# Fitting a nanobody to an AraC family regulator

A protein surface that mixes charged, polar and greasy groups poses a chemical dilemma. Burying hydrocarbon is favorable, but every polar group covered along with it loses water and needs a replacement partner. The site considered here, on an AraC family transcriptional regulator from Balneola sp., is such a surface, built from helices and loops. The binder is a nanobody, and both chains are numbered sequentially, without an antibody numbering scheme.

Target sequence: MHKIENAVDILGEHITRVTTVAEWAELMGYSSADYFSKKVKTHYGCSPKEIYIQQKIKKIKECLRTSPDDIYYCIARELGFANDTALYKFVNRHTGMCIGSLKRESEKGV

Starting nanobody: QVQLVESGGGLVQVGGSLRLSCVVSGSFPSDANMGWYRQAPGKRREMVADILGLGLPLYAGSVKGRFTISRDNAKKTSYLQMNNVKPEDTGVYYCRLKDGRDYWGQGTQVTVSS

The two are predicted to dock like this:
């Protein structure tokens, strides 16, 4: 069982394969997702869902920064989205940006 | 080469305020997670605050409501605003940058005196 203080780092290392809080809990060695969620909230002061969204967007930006234009469907599938439309909706919902704008933003930090 | 340089540490009275800064030189991905950790003598290094790449702040329970972490990506800088400091806040404060690899500063001493 991993220490709760490492939960965010471990999520980041496995973000392409983790799609639910329950899967994150299992990866950390917890048998109860509810108990894990309480531990995360107590330790970090933030819900597991908020942290997950943050880390997923971070991974999306990494993929966009390093990939040629026009392969968004492939990126979506690698990151566990059903299709590129699901990826676009996720990005828009959680950043307020379209995928092209997010790609341009990701390139500014290099 | 990525280098992290902390500043702003020093002596502060109980109930006072102090602001720590961490400037990153070299590569600075805007989506890197940044954080502040501290270590008191005889204790292991513990998380104080993280600010995730999109700006979500995370705090240890012992500092929530008193400390504020922020980042300025244009200046490649992370800040830790420490308010209402307590004796237990004494320690060496380390800046962390995480983007696949861990980068750590050399630390800055914060001493809270009564």
């Amino acid at each position: 069982m991993h220490k709760i203080e490492n939960a965010v780092d471990i999520l980041g290392e496995h973000i392409t394969r983790v799609t639910t809080v329950a899967e994150w809990a299992e990866l950390m060695g917890y048998s109860s997702a509810d108990y894990f969620s309480k531990k995360v909230k107590t330790h970090y002061g933030c819900s597991p869902k908020e942290i997950y969204i943050q880390q997923k967007i971070k991974k999306i930006k990494e993929c966009l920064r390093t990939s040629p234009d026009d392969i968004y469907y492939c990126i979506a599938r690698e990151l566990g989205f059903a299709n590129d439309t699901a990826l676009y909706k996720f990005v828009n919902r959680h950043t307020g940006m379209c995928i092209g704008s997010l790609k341009r933003e990701s390139e500014k930090g290099v | 080469q990525v280098q992290l340089v902390e500043s702003g540490g020093g002596l502060v009275q109980v109930g006072g305020s102090l602001r720590l800064s961490c400037v990153v030189s070299g590569s600075f991905p805007s989506d890197a997670n940044m954080g502040w950790y501290r270590q008191a003598p005889g204790k292991r290094r513990e998380m104080v605050a993280d600010i995730l790449g999109l700006g979500l702040p995370l705090y240890a329970g012992s500092v929530k409501g008193r400390f504020t972490i922020s980042r300025d990506n244009a200046k490649k800088t992370s800040y830790l605003q420490m308010n209402n400091v307590k004796p237990e806040d004494t320690g060496v404060y380390y800046c962390r940058l995480k983007d696949g690899r861990d980068y750590w500063g050399q630390g800055t001493q914060v001493t809270v005196s009564s």

All structures and binding effects here come from computation, and none is measured. Each round makes substitutions in the incumbent, the best design so far, and is judged against it. At the outset, the model finds no reliable placement for the nanobody.

## 1. Position 32

Changing the binder's alanine 32 to glycine, in CDR1, leaves predicted binding about where it was. Gly32 only grazes the target's Lys58, so removing the methyl group offers no evident benefit. The starting design remains the incumbent.

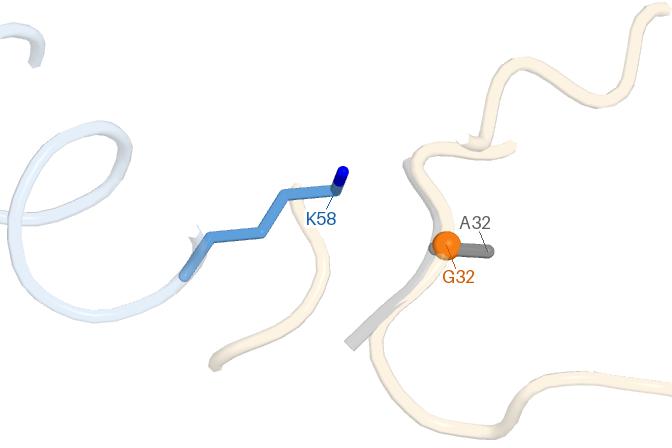
Alanine 32 to glycine beside Lys58, with the old side chain gray, the new one orange and target residues blue. Throughout, dashed lines are the polar contacts of just the one model drawn; the text counts only contacts that most of the models share.

## 2. Position 56

Carrying leucine 56 to histidine in CDR2, the binder is expected to attach less firmly. A hydrocarbon side chain becomes a polar ring, but neither version settles into a dependable complex, so contacts cannot explain the loss. Leu56 stays.

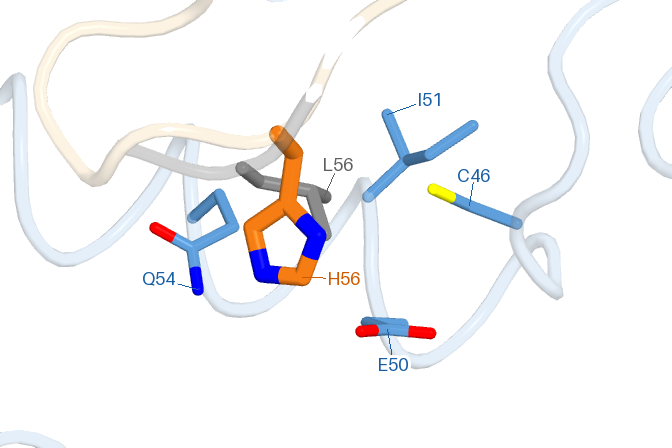
Leucine 56 to histidine, with the target's Cys46, Glu50, Ile51 and Gln54.

## 3. Position 56 again

The leucine 56 to asparagine variant is also predicted to bind less strongly, and its placement is equally uncertain. Two differently shaped polar residues now fall short of leucine, which tentatively suggests a preference for hydrocarbon here. The incumbent is unchanged.

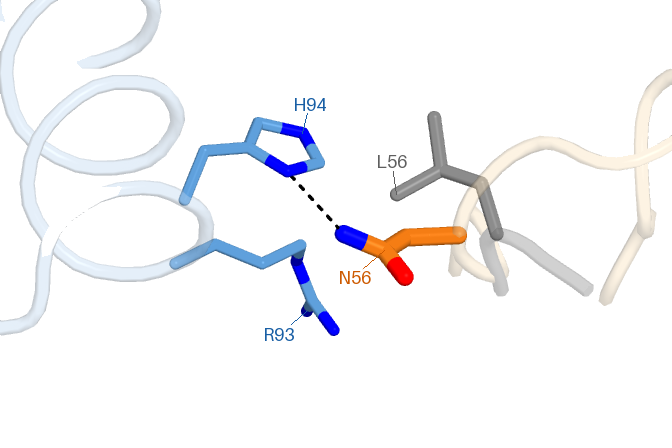
Leucine 56 to asparagine, with the old binder laid onto the new pose near the target's Arg93 and His94.

## 4. Position 59

Next is tyrosine 59 to arginine, also in CDR2. Predicted affinity for the target: greatly improved. A defined complex now appears, in which Arg59 hydrogen-bonds to the backbone of the target's Thr42 while its own main chain pairs with that of Tyr44.

These target residues lie at the end of a helix, where backbone carbonyls often lack partners. A long, positively charged hydrogen-bond donor suits such a place and plausibly anchors the nanobody. This design becomes the incumbent.

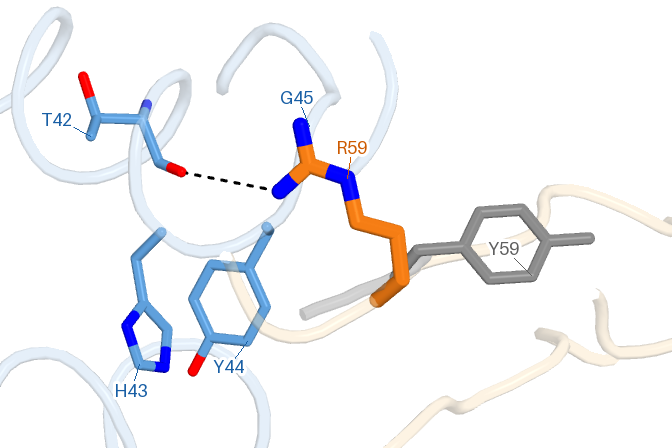
Tyrosine 59 to arginine, beside the target's Thr42, His43, Tyr44 and Gly45.

## 5. Positions 28, 59 and 98

Combining phenylalanine 28 to leucine, arginine 59 to leucine and lysine 98 to asparagine sharply impairs predicted binding. In CDR1, Phe28 lies against the target's Val110 and shares a main-chain hydrogen bond with it, whereas Leu28 merely brushes Gly109 and Val110. Leu59 loses the arginine's hydrogen bonds, and the binder's Leu58 leaves the target's Cys46.

In CDR3, Asn98 gains a hydrogen bond to the target's Lys58, but the set as a whole is dropped. No single substitution can be assigned the blame.

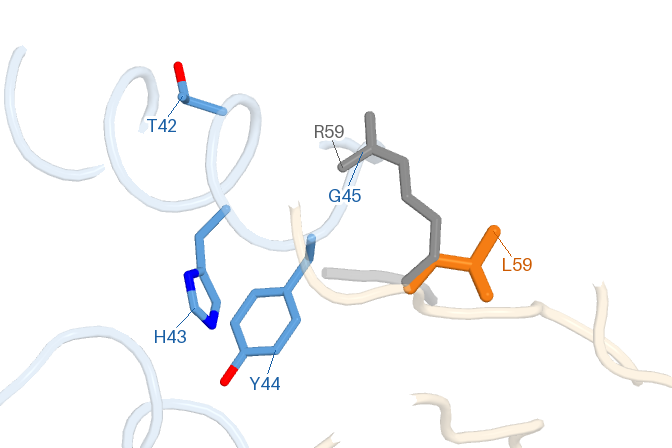
Arginine 59 to leucine, with target residues Thr42 through Gly45.

## 6. Positions 28, 29 and 59

With phenylalanine 28 to tyrosine, proline 29 to leucine and arginine 59 to tyrosine, the binder is predicted to hold much less firmly. Tyr28 preserves the contacts with the target's Val110, and Leu29 rests on its Arg65 as proline does. Tyr59 keeps the main-chain pairing with Tyr44 but lacks the bond to Thr42. That loss fits round 4, although the other substitutions may contribute. The incumbent stands.

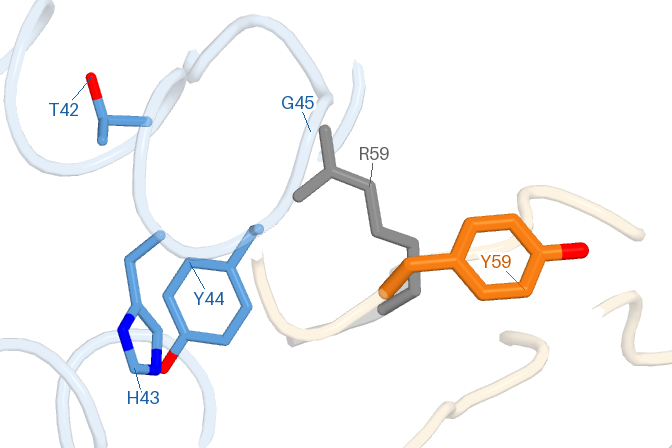
Arginine 59 to tyrosine, near the target's Thr42 and Tyr44.

## 7. Position 28

Taken alone, phenylalanine 28 to tyrosine gives a variant that is expected to bind more weakly. This time Tyr28 leaves the target's Val110 and only skims Gly109. The binder's Lys76 also loses Val110, and its Asp31 comes off the target's Lys58, despite a new main-chain bond between binder Gly61 and target His43.

The added hydroxyl may make this packing less dependable, though round 6 shows that tyrosine can fit. Phe28 is retained.

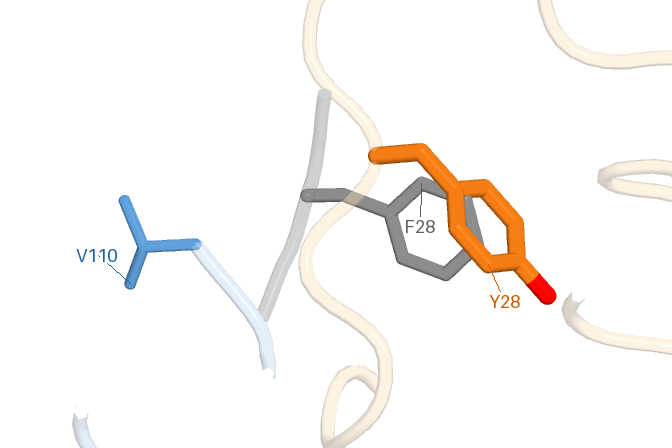
Phenylalanine 28 to tyrosine, beside the target's Val110.

## 8. Positions 27, 59 and 99

Now come serine 27 to tryptophan, arginine 59 to methionine and aspartate 99 to glutamate. Computed affinity: worsened. Ser27 hydrogen-bonds to the backbone of the target's Val110, but Trp27 finds no lasting partner, and Phe28 and Lys76 let go of Val110 as well. Met59 keeps the pairing with Tyr44 but has no side-chain donor for Thr42.

Glu99 gains a salt bridge to the target's Lys58 while sitting near the like-charged Glu62, and binder Lys98 pairs with target Glu13. These ion pairs apparently cannot cover the losses, so nothing is kept.

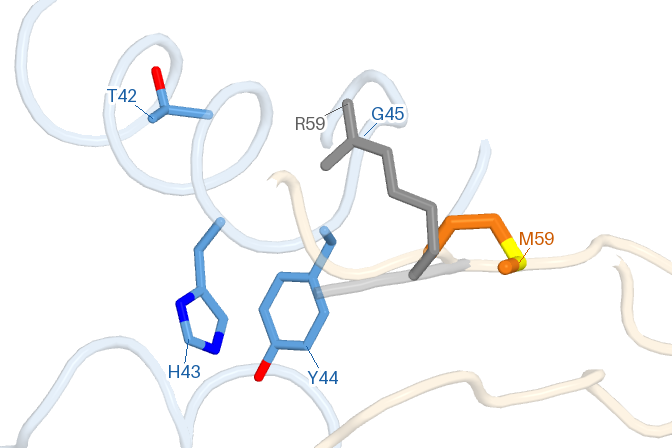
Arginine 59 to methionine, with the target's Thr42, His43, Tyr44 and Gly45.

## 9. Positions 28, 59 and 96

Changing phenylalanine 28 to isoleucine, arginine 59 to serine and arginine 96 to asparagine severely impairs modelled binding. The complex is no longer well defined. The old side chains serve separate target patches: Phe28 at Val110, Arg59 at Thr42, and Arg96, in CDR3, through a salt bridge to Asp9. The shorter replacements may be unable to reach, but their effects cannot be separated. The incumbent is unchanged.

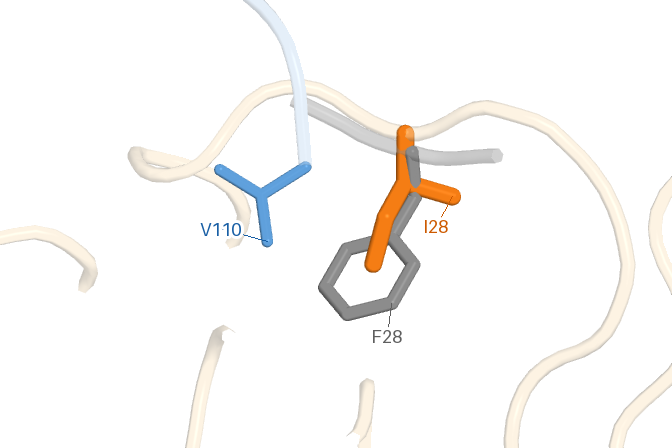
Phenylalanine 28 to isoleucine, with the target's Val110.

## 10. Position 53

Carrying glycine 53 to alanine in CDR2, the binder is expected to attach more firmly. Gly53 makes only glancing contact with the target's Gln54. Ala53 forms a backbone hydrogen bond to it and nestles against Lys58. Elsewhere, binder Asp31 gains a salt bridge to target Lys61, and binder Lys76 bonds to the backbone of Val110.

A methyl group can pack on lysine's hydrocarbon stem, and it also restricts the backbone, probably helping the loop hold a useful shape. Ala53 joins Arg59 in the new incumbent.

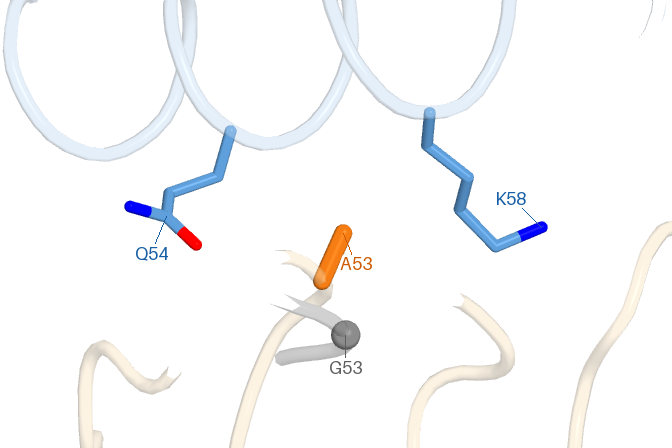
Glycine 53 to alanine, beside the target's Gln54 and Lys58.

## 11. Position 33

The asparagine 33 to aspartate variant, altered in CDR1, is predicted to bind far less strongly. Asn33 hydrogen-bonds to the target's Gln55 and lies against Lys58. Asp33 makes a salt bridge with that lysine but gives up Gln55. Binder Lys98 gains an ion pair with target Asp9, yet the binder's Asp31 and Arg44 lose their salt bridges, and Ala53 loses its bond to Gln54.

Unlike an amide, a carboxylate cannot donate a hydrogen bond, and it is costly to strip of water. Either could explain why an apparently complementary charge fares badly. Asn33 stays.

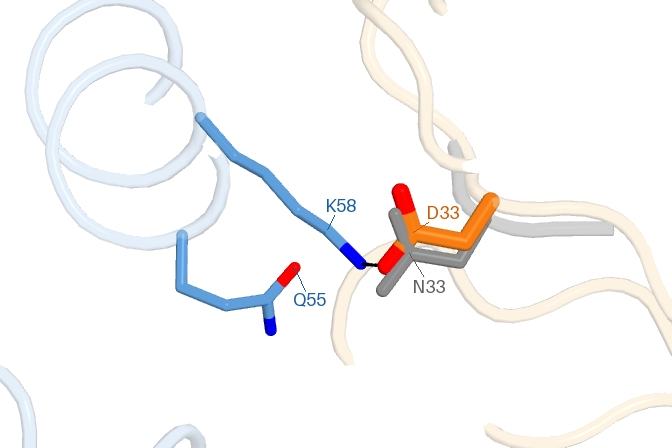
Asparagine 33 to aspartate, with the target's Gln55 and Lys58.

## 12. Positions 52, 54 and 96

This round brings leucine 52 to phenylalanine, leucine 54 to alanine and arginine 96 to leucine. Predicted affinity: much worsened, with no trustworthy placement left. In the incumbent, both CDR2 leucines press on the target's Gln54, and Leu54 also covers Ile57. Enlarging one and trimming the other could spoil that fit, while Leu96 cannot form an ion pair with Asp9. Any of these may be responsible, and none is kept.

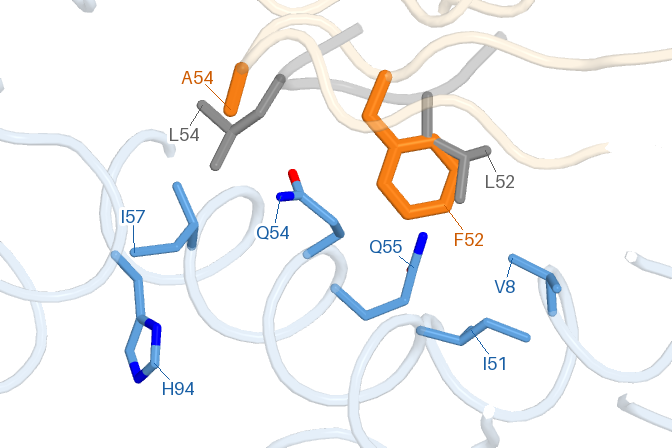
Leucine 52 to phenylalanine and leucine 54 to alanine, near target residues including Ile51, Gln54 and Ile57.

## 13. Position 30

Changing serine 30 to leucine, in CDR1, impairs predicted binding. Ser30 sits loosely near the target's Lys61, Lys108 and Val110. Leu30 packs against Lys108, but the framework's Asn73 loses its contact with Val110 and Lys76 loses its hydrogen bond there. The added bulk seems to buy a local contact at its neighbors' expense, so serine remains.

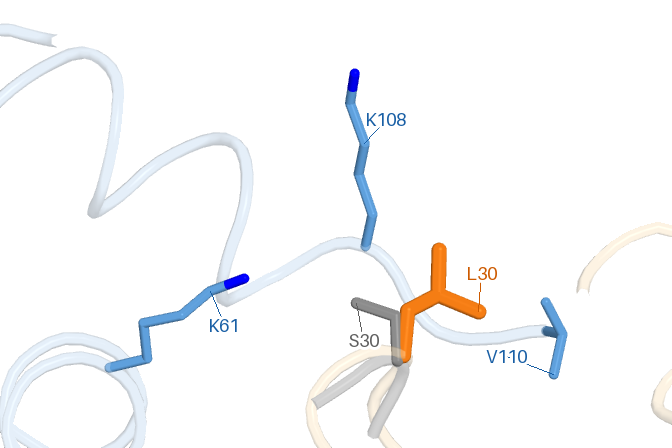
Serine 30 to leucine, among the target's Lys61, Lys108 and Val110.

## 14. Positions 55, 58 and 98

With glycine 55 to aspartate, leucine 58 to isoleucine and lysine 98 to asparagine, the binder is predicted to hold more firmly. Asp55, like the glycine, scarcely meets the target's Gln54. Ile58 keeps the leucine's packing on Tyr44, Cys46 and Ile51 and extends it to Val8. Asn98 hydrogen-bonds to the target's Lys58 through both main chain and side chain. In the framework, Tyr37 gains a bond to target Asp9, while Arg44 loses its salt bridge to Glu5.

Fuller hydrophobic packing and a neutral amide in place of a lysine facing another lysine are both plausible gains. Neither is isolated, and Asn98 also appears in the unsuccessful round 5. All three substitutions enter the incumbent.

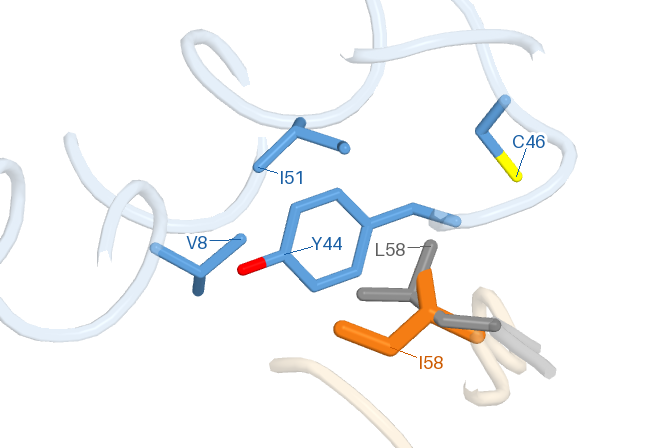
Leucine 58 to isoleucine, with the target's Val8, Tyr44, Cys46 and Ile51.

## 15. Positions 32, 56 and 58

The variant with alanine 32 to aspartate, leucine 56 to phenylalanine and isoleucine 58 to valine is expected to bind much less strongly. It has no clear docking position. In the incumbent, Leu56 and Ile58 share the target's Cys46 and Ile51. A bulky ring might crowd this patch, valine might underfill it, and Asp32 adds charge where alanine hardly meets the target's Lys58. These remain conjectures, and the set is discarded.

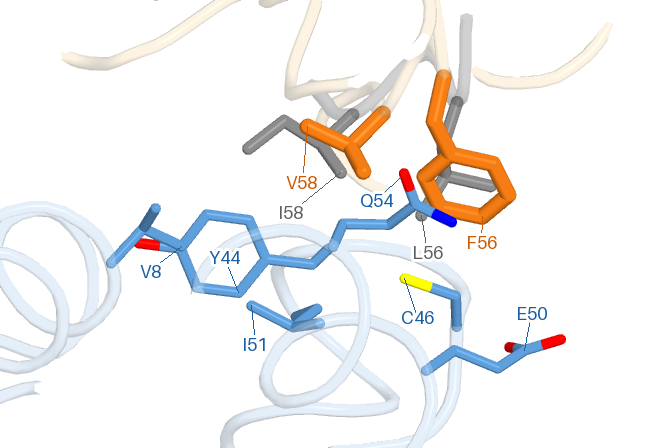
Leucine 56 to phenylalanine and isoleucine 58 to valine, near target residues including Tyr44, Cys46 and Ile51.

## 16. Position 56

Next is leucine 56 to isoleucine. Expected affinity: worsened. Leu56 lies across the target's Cys46, Glu50, Ile51 and Gln54, whereas Ile56 keeps only Glu50 and Gln54, although binder Leu52 picks up Ile51. The isomers differ in where they branch, so shape appears to matter here as well as the hydrocarbon character suggested by rounds 2 and 3. Leucine is retained.

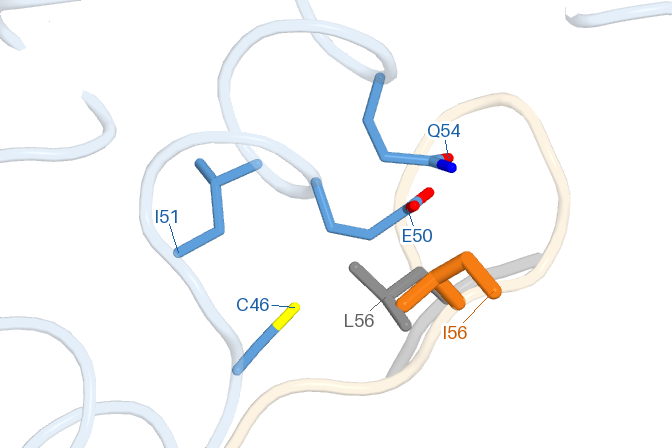
Leucine 56 to isoleucine, with the target's Cys46, Glu50, Ile51 and Gln54.

## What this target wants

The best design is that of round 14, carrying Ala53, Asp55, Ile58, Arg59 and Asn98. It has a well-defined modelled interface and is predicted to bind far better than the start.

Final nanobody: QVQLVESGGGLVQVGGSLRLSCVVSGSFPSDANMGWYRQAPGKRREMVADILALDLPIRAGSVKGRFTISRDNAKKTSYLQMNNVKPEDTGVYYCRLNDGRDYWGQGTQVTVSS

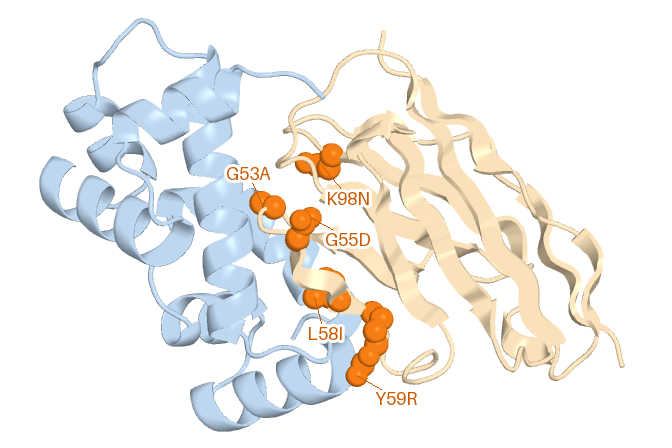
The final complex, with the target pale blue, the binder pale orange and side chains that differ from the start as orange spheres.

The predictions favor an interface centered on CDR2. Arginine at binder position 59 supplies a long donor for the backbone at the target's helix end, reaching His43 in the final model. Leu56 and Ile58 cover the greasy patch around the target's Cys46 and Ile51, while Leu52, Ala53 and Leu54 gather around its Gln54.

Around this core, the models favor neutral amides at binder positions 33 and 98 beside the target's Lys58, and Phe28 with a small residue at 30 near its Val110. Binder Asp31 pairs with target Lys61 and Arg65, and binder Arg96 with target Asp9. The evidence for positions 52, 54, 58, 96 and 98 comes from combined substitutions, and that for 31 from contacts alone.

The predictions argue against replacing Arg59, making position 56 polar or changing its branching, adding a hydroxyl at 28, and adding bulk at 30. They also disfavor a negative charge at 33, where a new salt bridge comes at the cost of the surrounding hydrogen bonds.